The binder covers a largely hydrophobic patch on an EthD domain-containing protein from Sphingomonas, where helices meet loops and neighboring strands. It is an 80-residue minibinder that lays two helices across this surface. All structures and outcomes here are computed predictions, not laboratory measurements.

Target sequence: MIVVSVMYGPDARFDEDYYLATHMPLVRERWHGLLSDARVLKGLPAPDGAKPAYQIMAELTFPSPAELQQAMGGPHAAEIMADIANFTDARPVMQVSSLID

Starting binder: SLEKLKEFLTIFFFALFRVALLLKESNGDKEAIEISKKYTKSAVKNFHKYLSKFYGPEEAKKIVKEKFKEAEEEFKKANQ

Modelled complex:
Amino acid sequence: MIVVSVMYGPDARFDEDYYLATHMPLVRERWHGLLSDARVLKGLPAPDGAKPAYQIMAELTFPSPAELQQAMGGPHAAEIMADIANFTDARPVMQVSSLID
Amino acid sequence: SLEKLKEFLTIFFFALFRVALLLKESNGDKEAIEISKKYTKSAVKNFHKYLSKFYGPEEAKKIVKEKFKEAEEEFKKANQ
């Protein structure tokens, strides 16, 4: 399993309603058959009240690197990336990870 | 905005190079390398097509080429 983490810093505008009602449904629909899971995590403050490193994190799970390459090289990636500006001013941080358990 | 899309292209291409490296390290297979080249070319073509709707084909080509080169340079530094 390959997980793509897309993370948004705590200091930028983030429209959670648009993200959950429009952006994530778009992602799930356009990459249907390629994604095995898609989850959204909201960052919580640290015990000392510090802002989390990321206010929102998406975890996009693919069965293998092949499905991820098909998604990234497919006809929908540009539309999905273009939609980011509709919910945030943050420059997203992307990390590709392997599931190891 | 489309200006934000231009900023995000570098991030996208960097991630694409990361996936290609992961496949190479996992398999080292000639077929896996050719598949990675295929999807990289397809991604470039798809972003060019999308941006051409808004900037025209020549400016869209310039943008994609610039961001691809920028990501390639950043990736090389990160994986020295």

Each trial mutates the running best, which begins as the starting binder.

## Trial 1: L23F

Q: The binder's L23, in helix 1, rests against the target's P65 and Q69. What does L23F do?

A: Predicted affinity rises, and this becomes the running best. F23 meets the same residues, probably covering them better with its broad ring.

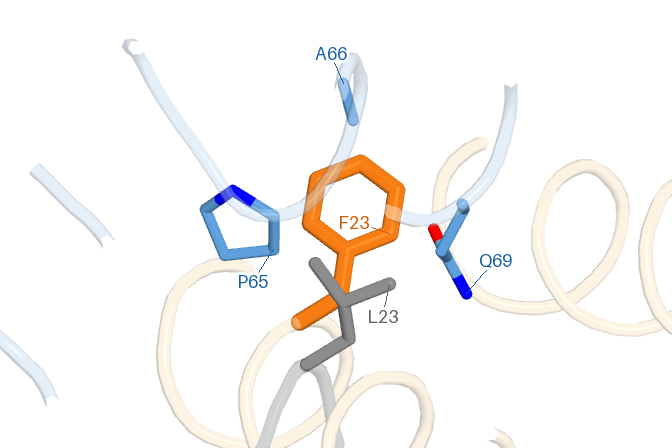
L23F beside P65, A66 and Q69, with the old side chain gray, the new one orange and target residues blue. The close-ups each come from a single predicted structure, whose polar contacts are dashed; the discussion ignores those that don't recur across predictions.

## Trial 2: E7S and L16F

Q: In helix 1, E7 grazes the target's R91 and L16 lies against its M72. How does E7S with L16F fare?

A: The pair underperforms badly in silico and is dropped. The new residues keep those partners, but the binder's Y39 loses the target's G73. Lost charge attraction or added bulk could be responsible.

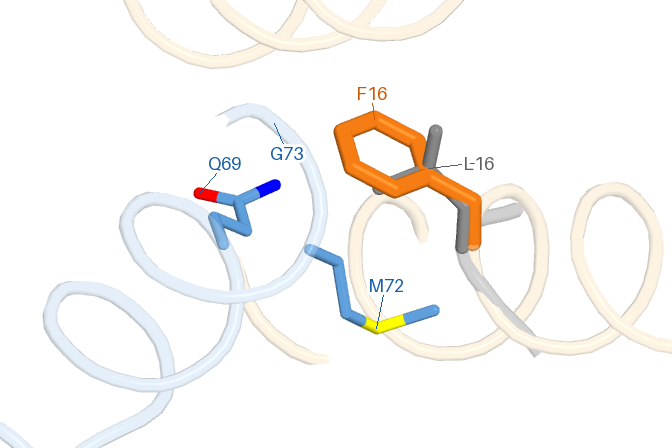
L16F with the target's Q69, M72 and G73.

## Trial 3: A43M

Q: A43, in helix 2, only brushes the target's M72 and G73. What happens with A43M?

A: The design is predicted to bind more weakly and is set aside. Methionine reaches the target no better, and helix 1 picks up contacts, hinting that the longer side chain shifts the binder's packing.

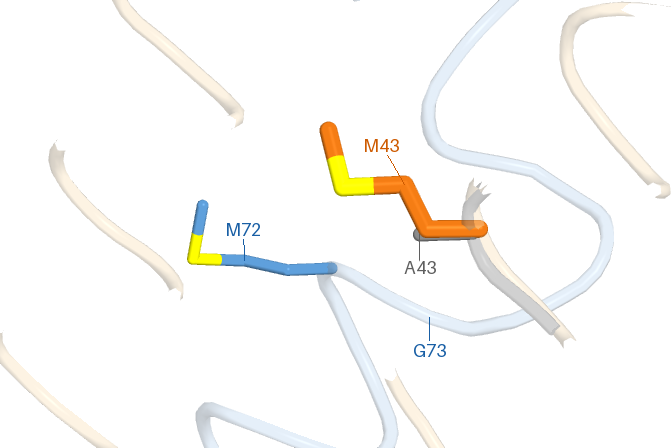
A43M near the target's M72 and G73.

## Trial 4: A43V and Y50Q

Q: Further along helix 2 from A43, Y50 covers the target's A78 and A82. What comes of A43V with Y50Q?

A: By the model, this variant is far less likely to bind, and it is discarded. It cannot be placed reliably on the target, so its contacts are unknown. Valine suits helices less than alanine, and glutamine removes an aromatic surface, so either could contribute.

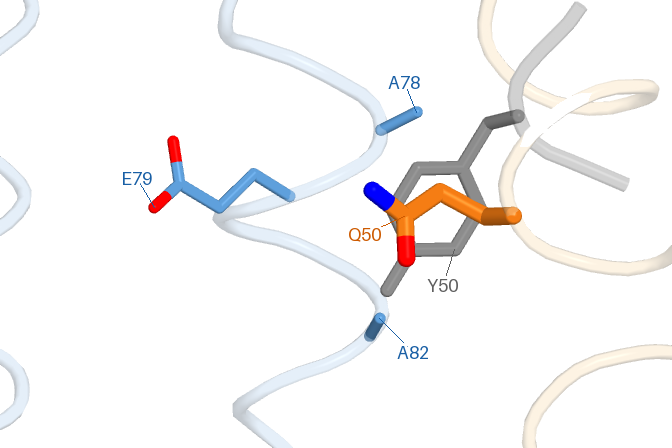
Y50Q with the target's A78, E79 and A82.

## Trial 5: F8W and V19W

Q: In helix 1, F8 touches the target's M81, I84 and P92, and V19 its P65, L68 and Q69. How do F8W and V19W compare?

A: Predicted affinity falls sharply, and neither is kept. W8 gains A85 and R91 but leaves M81, while W19 loses P65. One or both tryptophans may be too large to seat properly.

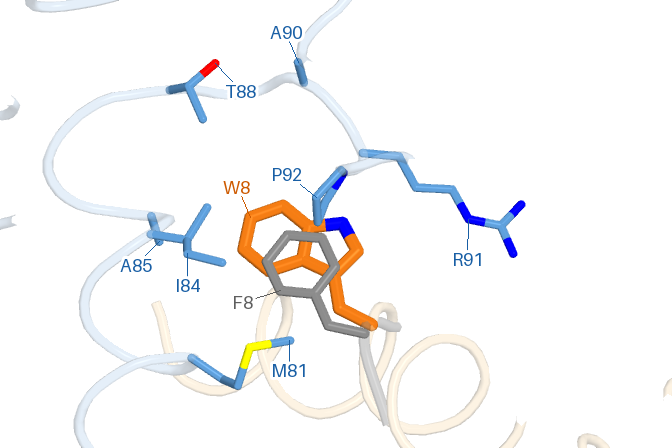
F8W among target residues including M81, I84, A85, R91 and P92.

## Trial 6: F8Y and I11D

Q: One helical turn from F8, I11 lies on the target's R91, P92 and M94. What follows from F8Y with I11D?

A: The pair outperforms in silico and becomes the running best. Y8 retains the phenylalanine's partners and adds R91, while D11 trades nonpolar packing for a salt bridge with that arginine. The charge pairing is a plausible reason, though the mutations are not tested separately.

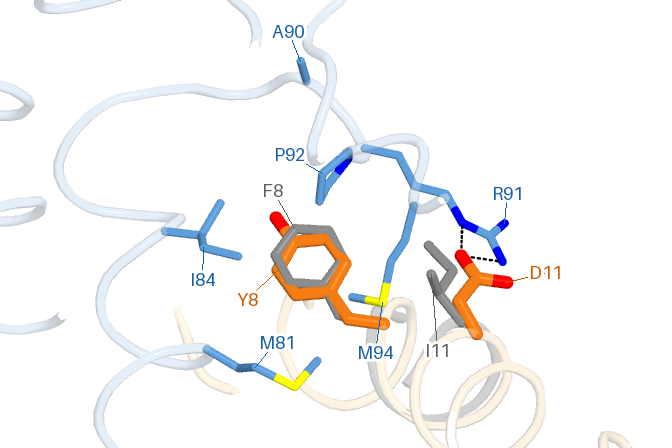
F8Y and I11D with target residues including M81, I84, R91 and P92.

## Trial 7: A15Q

Q: A15, in helix 1, sits just within reach of the target's M72, M94 and V96. What does A15Q change?

A: Predicted affinity holds about level, so alanine stays. Q15 lies against M94 and V96 and hydrogen bonds to the M94 backbone. The cost of stripping water from its amide may cancel the gain.

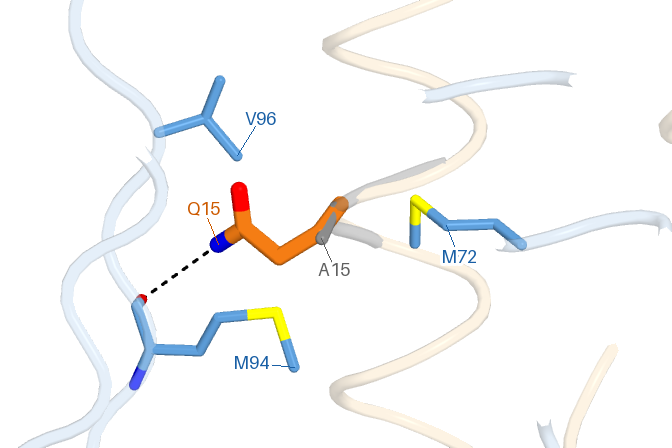
A15Q with the target's M72, M94 and V96.

## Trial 8: L16F

Q: The binder's L16 still rests on the target's M72. How does L16F do alone?

A: It is inferior by the score, and leucine remains. F16 touches G73 as well as M72, but the rigid ring may fit less comfortably. This suggests L16F accounts for some of the loss in trial 2.

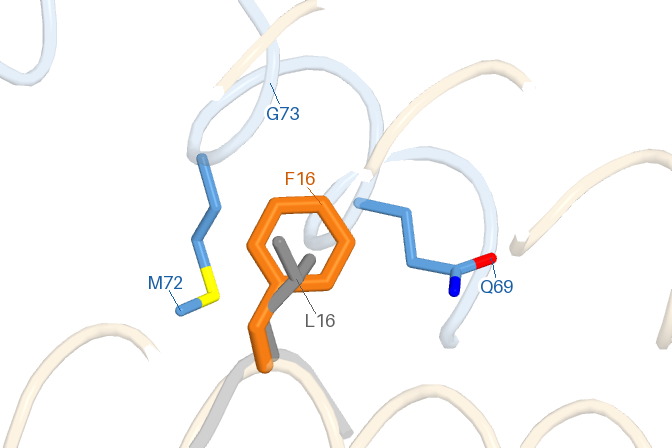
L16F beside the target's Q69, M72 and G73.

## Trial 9: S42N

Q: S42, in helix 2, hydrogen bonds to the backbone of the target's G73. What is the effect of S42N?

A: The variant is about equally likely to bind, by the model, and is not adopted. N42 touches G73 without the hydrogen bond, which therefore seems dispensable.

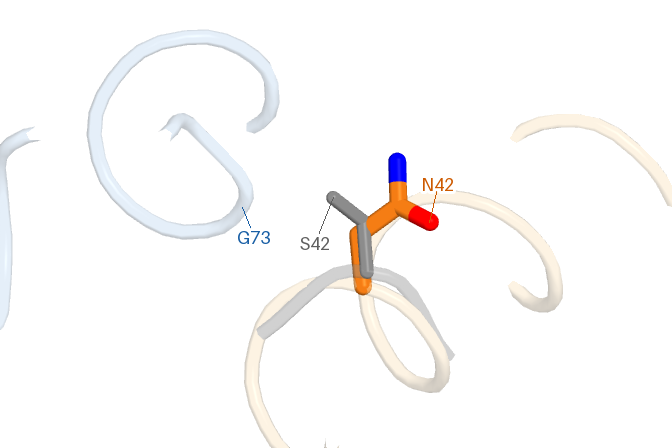
S42N next to the target's G73.

## Trial 10: K4T and F47Y

Q: K4, in helix 1, touches the target's A85 and hydrogen bonds to its D89 backbone. F47, in helix 2, covers the target's A77, A78 and M81. What about K4T with F47Y?

A: This design is predicted to bind much more weakly and is dropped. T4 makes no lasting contact, and Y47 loses M81. The shorter reach, the hydroxyl near a nonpolar patch, or both may be at fault.

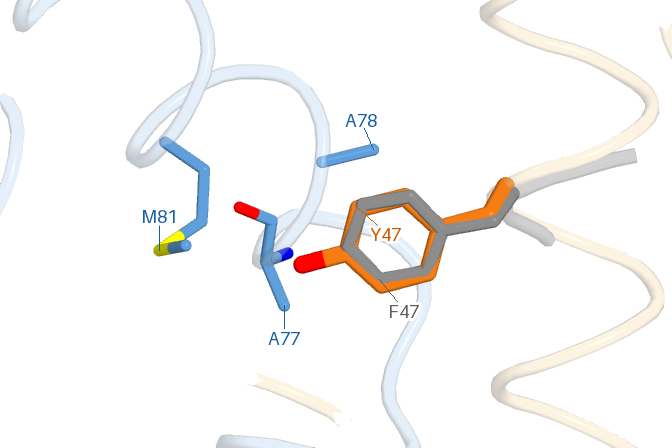
F47Y with the target's A77, A78 and M81.

## Trial 11: F12L

Q: F12, in helix 1, sits against the target's M72, A77 and M81. Where does F12L lead?

A: Predicted affinity falls steeply, so F12 stays. Leucine keeps the methionines but misses A77, and the binder's K4, V19 and Y39 also lose contacts. The full ring appears to help seat the whole binder.

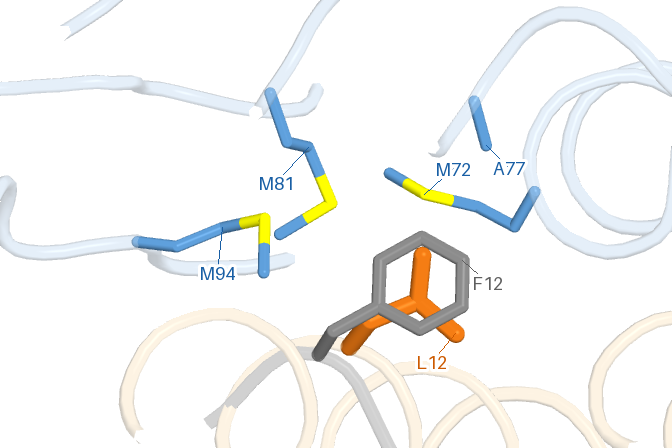
F12L with the target's M72, A77, M81 and M94.

## Trial 12: F12Y and N46P

Q: While F12 occupies that patch, N46 in helix 2 hydrogen bonds to the target's backbone at G73 and G74. How does F12Y with N46P perform?

A: It is far inferior by the score and is rejected. Y12 adds M94 and a hydrogen bond to the M72 backbone. P46 touches G74 and P75 without hydrogen bonding, and the binder's S36 loses its bond to the target's Q69. Proline may distort the helix, though the tyrosine could also be costly.

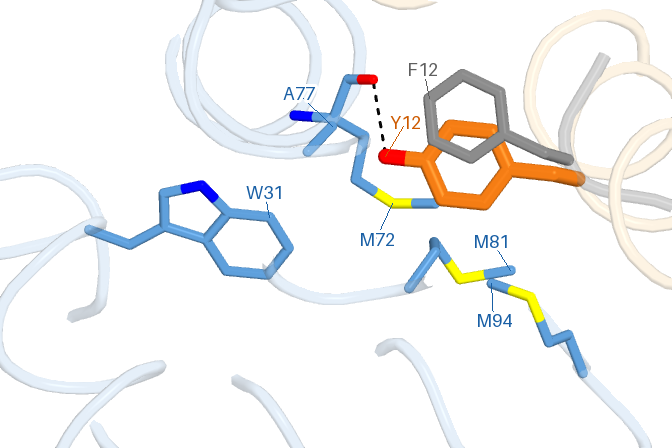
F12Y among the target's W31, M72, A77, M81 and M94.

## Trial 13: Y39F

Q: Y39, in helix 2, lies across the target's Q69, Q70 and G73. What does Y39F do?

A: The two designs perform about alike in silico, and tyrosine is retained. F39 has the same partners, suggesting that the hydroxyl adds little.

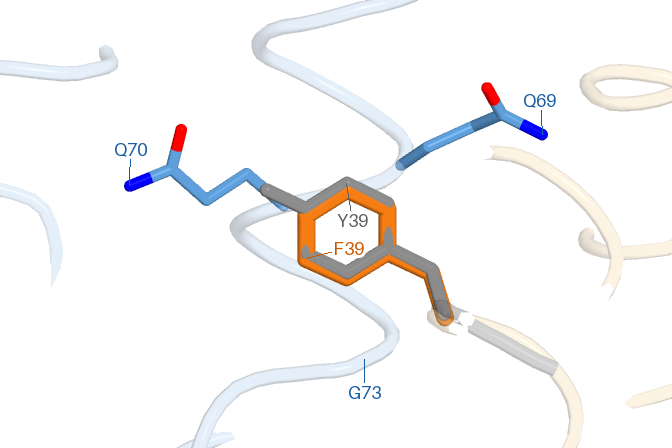
Y39F with the target's Q69, Q70 and G73.

## Trial 14: F12E

Q: Back at F12 and its target partners M72, A77 and M81, what results from F12E?

A: The model finds binding much less likely, and the mutation is discarded. E12 keeps only M72. Like leucine, it probably underfills the site, and it also brings a charge into nonpolar surroundings.

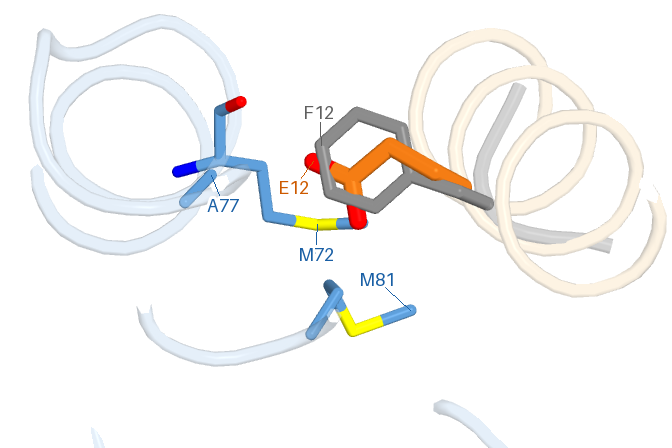
F12E with the target's M72, A77 and M81.

## Trial 15: T40S

Q: T40, in helix 2, has no consistent contact with the target. How does T40S fare?

A: It underperforms in silico, so threonine stays. S40 makes no consistent contact either, leaving the interface no explanation to offer. The lost methyl group may support the binder's own fold.

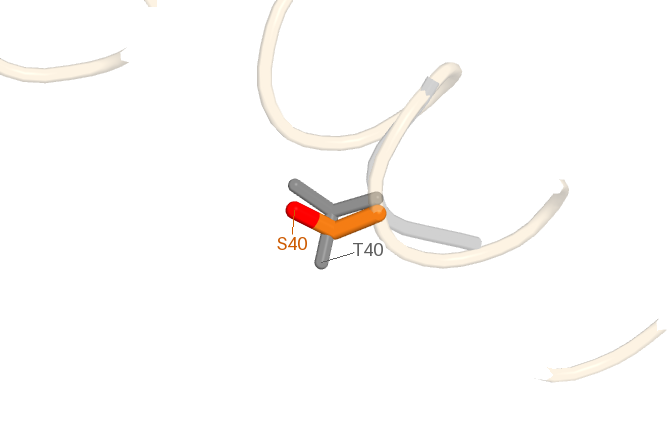
T40S, with no target residue close enough to be drawn.

## Trial 16: Y8L

Q: Y8, in helix 1, touches the target's M81, I84, R91 and P92. What happens with Y8L?

A: The design is predicted to bind more tightly and becomes the running best. L8 keeps all those partners, and the binder's K4 gains a hydrogen bond to the target's A90 backbone. The smaller side chain may let this end of the helix settle closer.

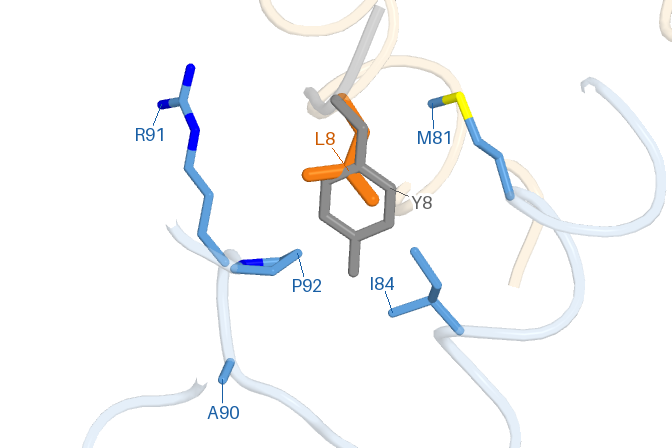
Y8L with the target's M81, I84, A90, R91 and P92.

## Trial 17: A15Q

Q: With L8 in place, the binder's A15 rests on the target's M94. What does A15Q do in this setting?

A: Predicted affinity is essentially unchanged, and alanine is kept. Q15 again reaches V96 and hydrogen bonds to the M94 backbone, apparently without net benefit.

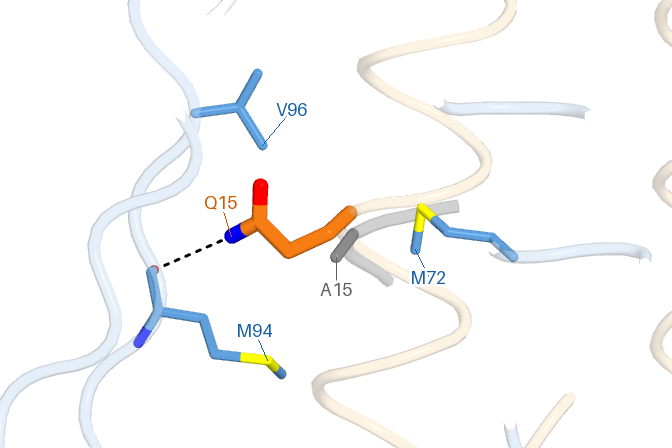
A15Q beside the target's M72, M94 and V96.

## The resulting binder

The best design comes from trial 16 and differs from the start by F8L, I11D and L23F. It is predicted to bind far more tightly than the starting binder, with a confidently modelled interface.

Final binder: SLEKLKELLTDFFFALFRVALLFKESNGDKEAIEISKKYTKSAVKNFHKYLSKFYGPEEAKKIVKEKFKEAEEEFKKANQ

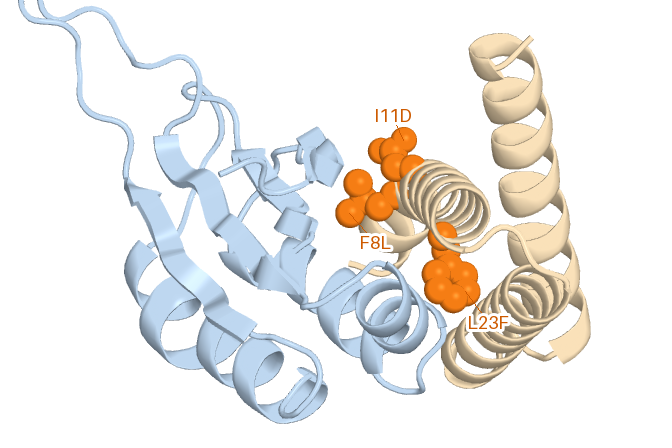
The final complex, with the target pale blue, the binder pale orange and side chains that differ from the start as orange spheres.

## What this target wants

The predictions favor a closely fitted nonpolar center. Binder F12 sits on the target's M72, A77 and M81, flanked by binder L16 and F47. Leucine is preferred to tyrosine at binder position 8, against the target's M81, I84 and P92, while phenylalanine beats leucine at position 23, over the target's P65 and Q69. Binder Y50 covers the target's A78 and A82, and either tyrosine or phenylalanine serves at position 39.

Around that center, the favored design pairs binder D11 with the target's R91 and uses binder K4, S36 and N46 for hydrogen bonds, though none of these is tested alone. Adding a hydrogen bond at position 15 or removing one at 42 makes little predicted difference.

The predictions argue against shrinking or charging F12, putting phenylalanine at 16 or methionine at 43, and trimming T40 to serine. Tryptophans at 8 and 19 and proline at 46 also look risky, although they appear only in paired mutations.